# Mutating a minibinder against a 3CxxC-type domain-containing protein

The target was a 3CxxC-type domain-containing protein from leotiomyceta.

Target sequence: MAKKKTLNPTPETRKFLTFPWHHKDILKAVTPNLTCTWVRKGINDRTADREYTTHVMGNFRCINTTCSTSGWSSKKVAIQIRGYTKNGYNAVVFNQRCKECNQLGTLFLDKESYVERVSYRIQKWAGIKVEQPFYASREGLPHKQELCEGCKRGVCRQANDWA

Starting binder sequence: QEEEELDEEAFKNGKEGAQDFKAIIEQARKAGASERQLRRLRRIAYYFLYYHQGKENPALWKRILLQ

All structures and effects on binding were predicted by computation rather than measured.

## Gly17 to Leu and Tyr47 to Met

With Gly17 to Leu and Tyr47 to Met, predicted affinity was far lower than for the starting binder, which remained the template. Gly17, in helix 1, had made no steady contact, while Tyr47, in helix 2, had rested against target Phe108. The candidate could not be placed reliably, leaving the cause unresolved.

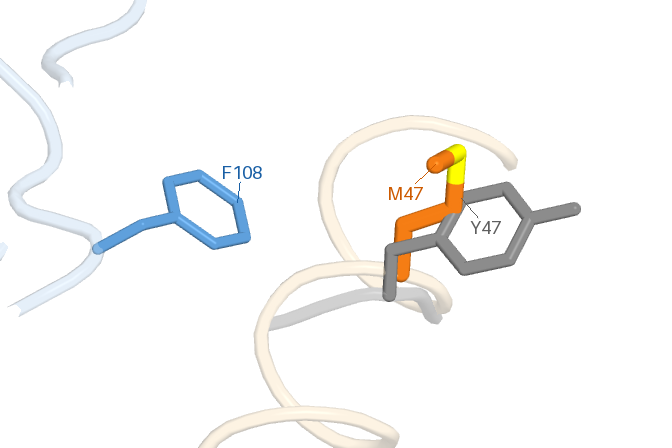
Tyr47 to Met overlaid on the earlier pose near target Phe108, with the old side chain gray, the new one orange and the target blue. Throughout, dashed lines are the polar contacts of just the one model drawn; the text counts only contacts that most of the models share.

## Ile24 to Arg and Arg40 to Asp

Ile24 to Arg and Arg40 to Asp weakened the predicted interaction. Ile24, in helix 1, had touched target Ile63, and Arg40, in helix 2, had hydrogen-bonded to the backbone of target Cys62 and Ser70. No dependable pose emerged, but either charging a hydrophobic contact or removing a hydrogen-bond donor could have hurt.

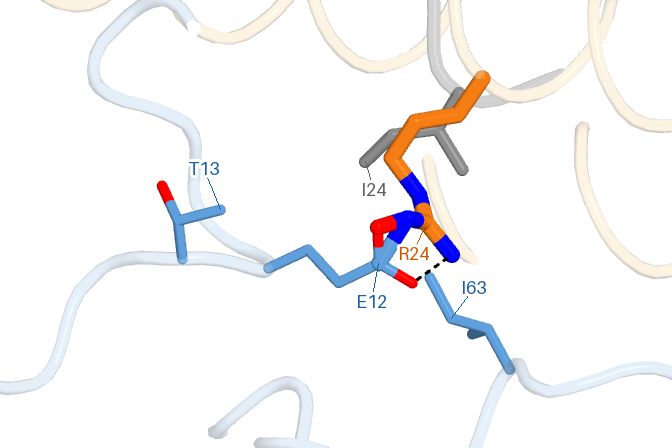
Ile24 to Arg beside target Glu12, Thr13 and Ile63.

## Tyr47 to Asp and Tyr51 to His

Swapping in Tyr47 to Asp and Tyr51 to His gave a much stronger predicted binder, which became the template. Although the pose shifted, both helix 2 positions stayed against target Phe108, and His51 preserved a hydrogen bond to the backbone of target Leu109. Asp47 added a salt bridge to target Arg61. This charge pairing plausibly helped, though neither mutation was tested alone.

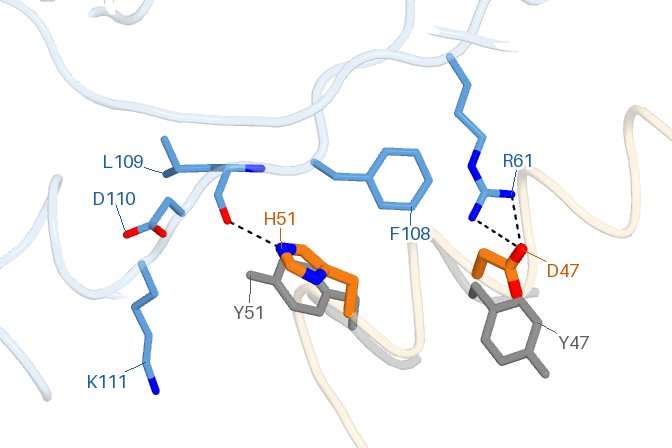
Tyr47 to Asp and Tyr51 to His with target Arg61, Phe108 and Leu109.

## Asp7 to Glu

For Asp7 to Glu, the computed binding outlook was strongly positive, and the mutation was carried forward. Neither acid contacted the target steadily from this helix 1 position, so local contacts did not explain the gain. The binder repositioned, bringing its Gln1 against target Val39 and its Leu6 against target His23.

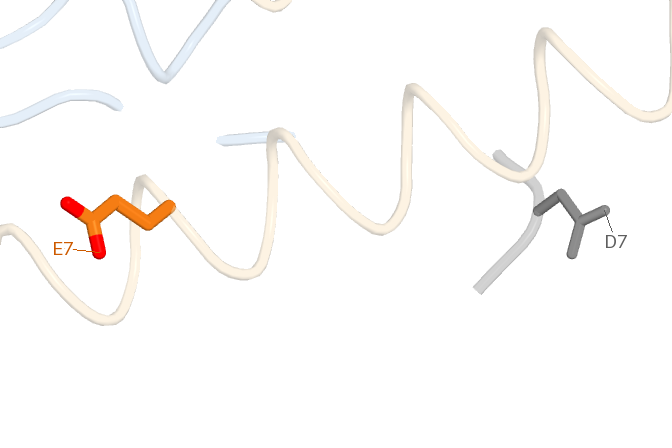
Asp7 to Glu, with the old binder overlaid on the new pose.

## Glu2 to Thr

The modelled complex bearing Glu2 to Thr was about as tight as the template's. Neither side chain, near the start of helix 1, engaged the target consistently, and Glu2 was retained.

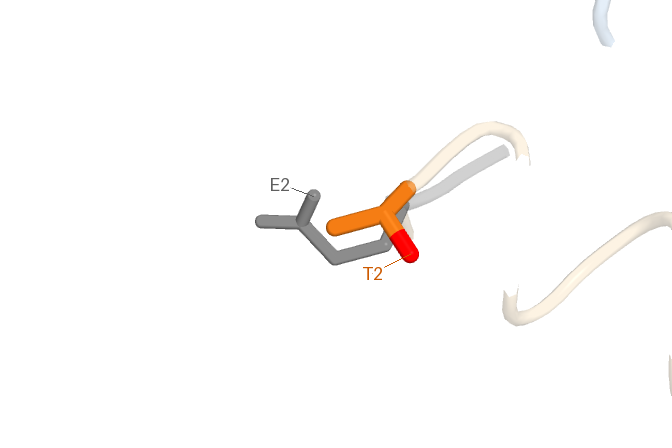
Glu2 to Thr, with no target residue close enough to draw.

## Glu7 to Asp and Asp20 to Glu

Following Glu7 to Asp and Asp20 to Glu, the binder was predicted to bind much more weakly. Either acid at position 20, in helix 1, paired with target Arg14. Asp7 formed a salt bridge to target Lys24, while binder Gln1 left target Val39. An added salt bridge was thus no guarantee of improvement.

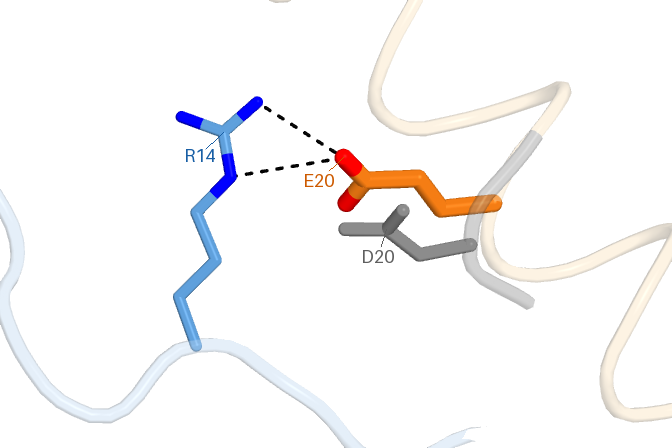
Asp20 to Glu beside target Arg14.

## Glu16 to Arg

The Glu16 to Arg candidate had far lower predicted affinity than the template. Glu16, in helix 1, had only grazed target Arg14, and arginine found no steady partner. Reversing the charge may have turned a loose attraction into repulsion.

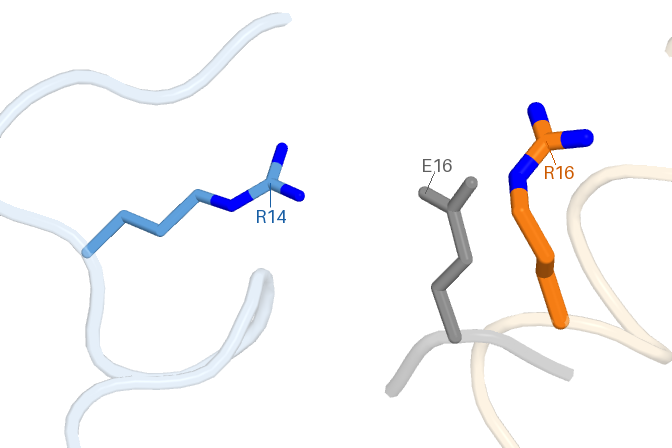
Glu16 to Arg near target Arg14.

## Asp20 to Glu

Asp20 to Glu alone left the predicted interaction essentially unchanged, and the template stood. The longer side chain kept the salt bridge to target Arg14 and also lay against that residue. This implicated Glu7 to Asp in the earlier paired loss.

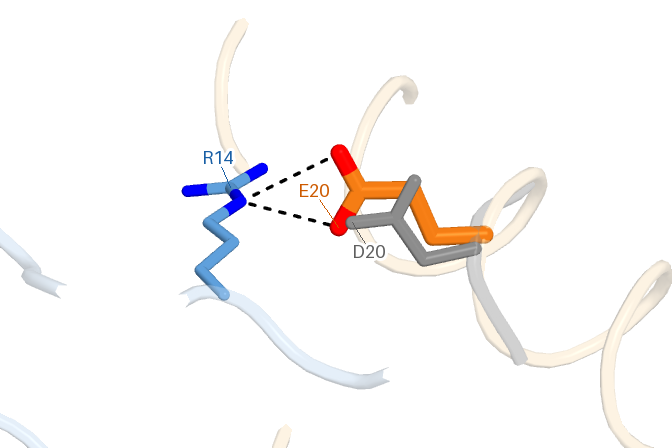
Asp20 to Glu with target Arg14.

## Asp20 to Glu and Trp61 to Phe

Combining Asp20 to Glu with Trp61 to Phe produced a stronger predicted binder, and both entered the template. Glu20 again paired with target Arg14, and binder Glu56 gained a salt bridge to target Lys111 while approaching the like-charged target Asp25. Since Glu20 alone had been neutral, Phe61 apparently made the difference. Neither ring at this helix 3 position contacted the target steadily, suggesting an indirect effect.

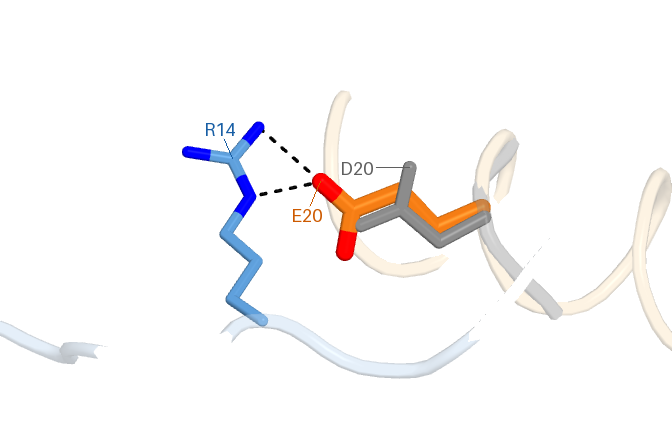
Asp20 to Glu next to target Arg14.

## Ala33 to Gly and Arg40 to Asp

The predicted outlook for Ala33 to Gly and Arg40 to Asp was strongly negative. Loop residue 33 lost a marginal contact with target Thr65, position 40 lost its hydrogen bonds to target Cys62 and Ser70, and the pose moved. Aspartate is short and cannot donate to backbone carbonyls, which might explain why both Asp40 candidates suffered, although each carried another mutation.

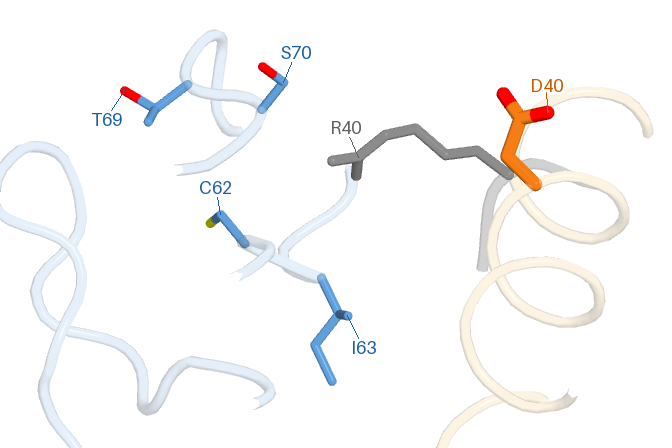
Arg40 to Asp with target Cys62, Ile63, Thr69 and Ser70.

## Asn13 to Gly and Phe21 to Trp

The complex bearing Asn13 to Gly and Phe21 to Trp was predicted to be far looser than the template's. In helix 1, Gly13 gave up most of asparagine's contact with target Trp21. The larger ring at binder position 21 reached target Thr13 and Ile63 as well as Thr106, in an altered pose. Crowding by that ring or helix destabilization by glycine could have contributed.

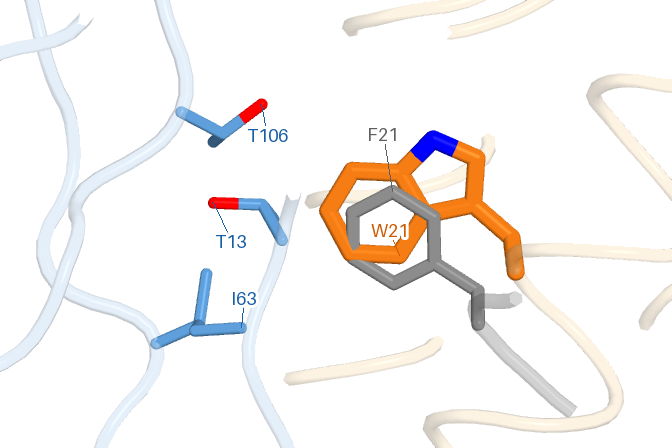
Phe21 to Trp among target Thr13, Ile63 and Thr106.

## Glu16 to Met and Gln53 to Arg

After Glu16 to Met and Gln53 to Arg, modelled binding was much weaker. Position 16 lost its faint contact with target Arg14, and position 53, in helix 2, no longer lay against target Trp21. The result fitted a preference for an acid at position 16, but the two effects could not be separated.

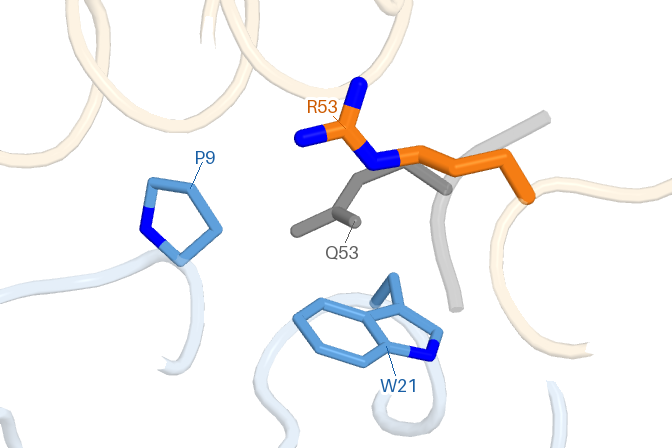
Gln53 to Arg near target Pro9 and Trp21.

## Glu5 to Arg and Glu20 to Asp

With Glu5 to Arg and Glu20 to Asp, computed affinity fell far below the template's. In the shifted pose, helix 1 lost both Glu5's light contact with target Lys41 and the salt bridge to target Arg14. Asp20 had served equally well earlier, so repulsion between Arg5 and target Lys41 was a reasonable but unproven suspect.

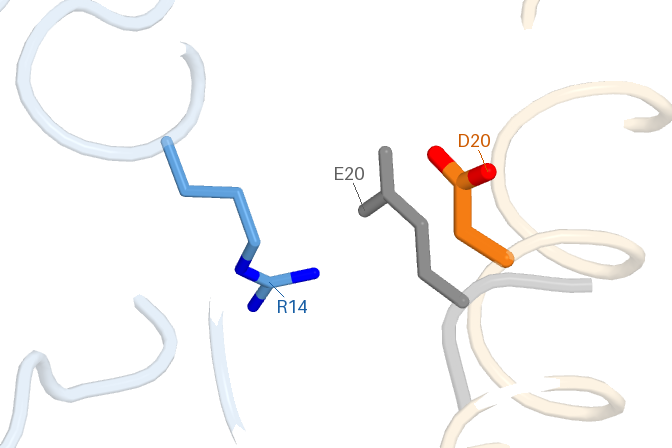
Glu20 to Asp near target Arg14.

## His52 to Asn

His52 to Asn greatly weakened the predicted interaction. His52, in helix 2, had nestled against target Phe19, Phe108 and Leu109, hydrogen-bonding to the backbone of target Leu107 and, through its own backbone, to target Trp21. Asparagine merely brushed this pocket, suggesting that a polar group could not substitute for the ring's shape.

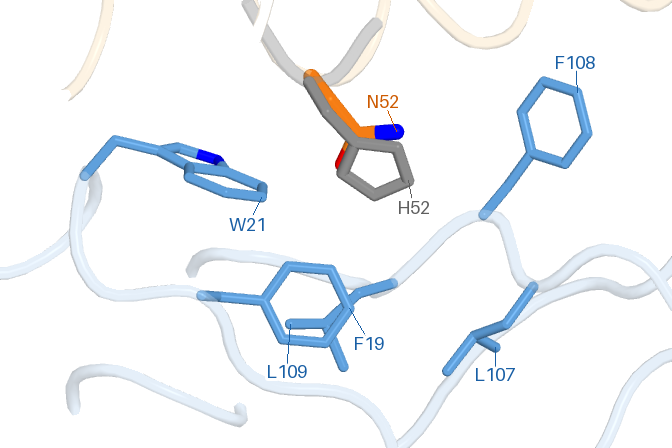
His52 to Asn among target Phe19, Trp21, Leu107, Phe108 and Leu109.

## Glu56 to Trp

Introducing Glu56 to Trp left a far weaker predicted binder. The mutation removed the loop carboxylate that had paired with target Lys111. Lost attraction or added bulk may have outweighed any relief of repulsion from target Asp25, but the pose was too uncertain to tell.

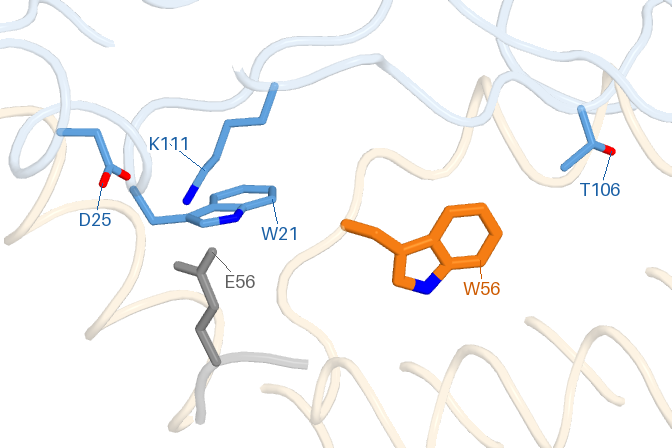
Glu56 to Trp overlaid on the earlier pose, with target Trp21, Asp25, Thr106 and Lys111.

## Ala10 to Phe and Ile44 to Phe

For Ala10 to Phe and Ile44 to Phe, the computed outlook was very unfavorable. Ala10, in helix 1, had sat against target Trp21, and Ile44, in helix 2, against target Arg61, Ile63 and Thr106. Either site may have lacked room for a ring, though no reliable pose was available to confirm this.

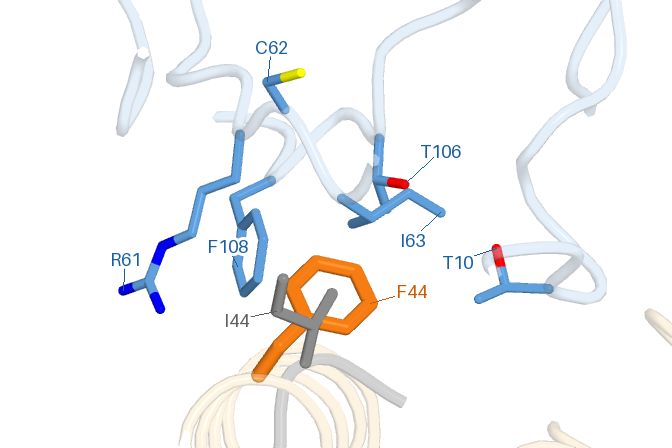
Ile44 to Phe with target Arg61, Ile63, Thr106 and Phe108.

## The final template

The best design carried Asp7 to Glu, Asp20 to Glu, Tyr47 to Asp, Tyr51 to His and Trp61 to Phe. Its interface was modelled confidently, and its predicted binding far surpassed that of the start.

Final binder sequence: QEEEELEEEAFKNGKEGAQEFKAIIEQARKAGASERQLRRLRRIAYDFLYHHQGKENPALFKRILLQ

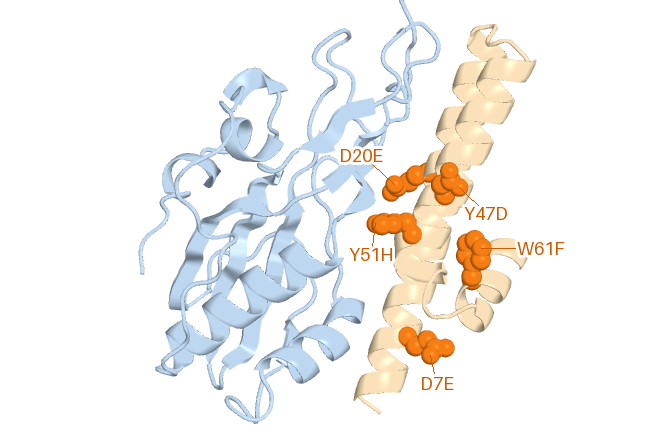
The final complex, with the target pale blue, the binder pale orange and side chains differing from the start as orange spheres.

## What the predictions favored

The predictions favored a helix 2 that covered target Ile63 and Phe108 with hydrophobic Leu41, Ile44 and Phe48, supported by specific polar contacts. These came from Arg40 donating to the target backbone, Asp47 opposite target Arg61, and histidines at 51 and 52, with the clearest evidence for His52. In helix 1, Ala10 and Asn13 met target Trp21, and Ile24 met target Ile63.

Acids were favored at binder positions 16 and 20, near target Arg14, and at 56, near target Lys111. Binder Glu7 and Phe61 appeared to help indirectly. The predictions argued against removing those acids or the His52 ring and, less certainly because the mutations were paired, against aspartate at binder position 40 or larger aromatic side chains at 10, 21 and 44.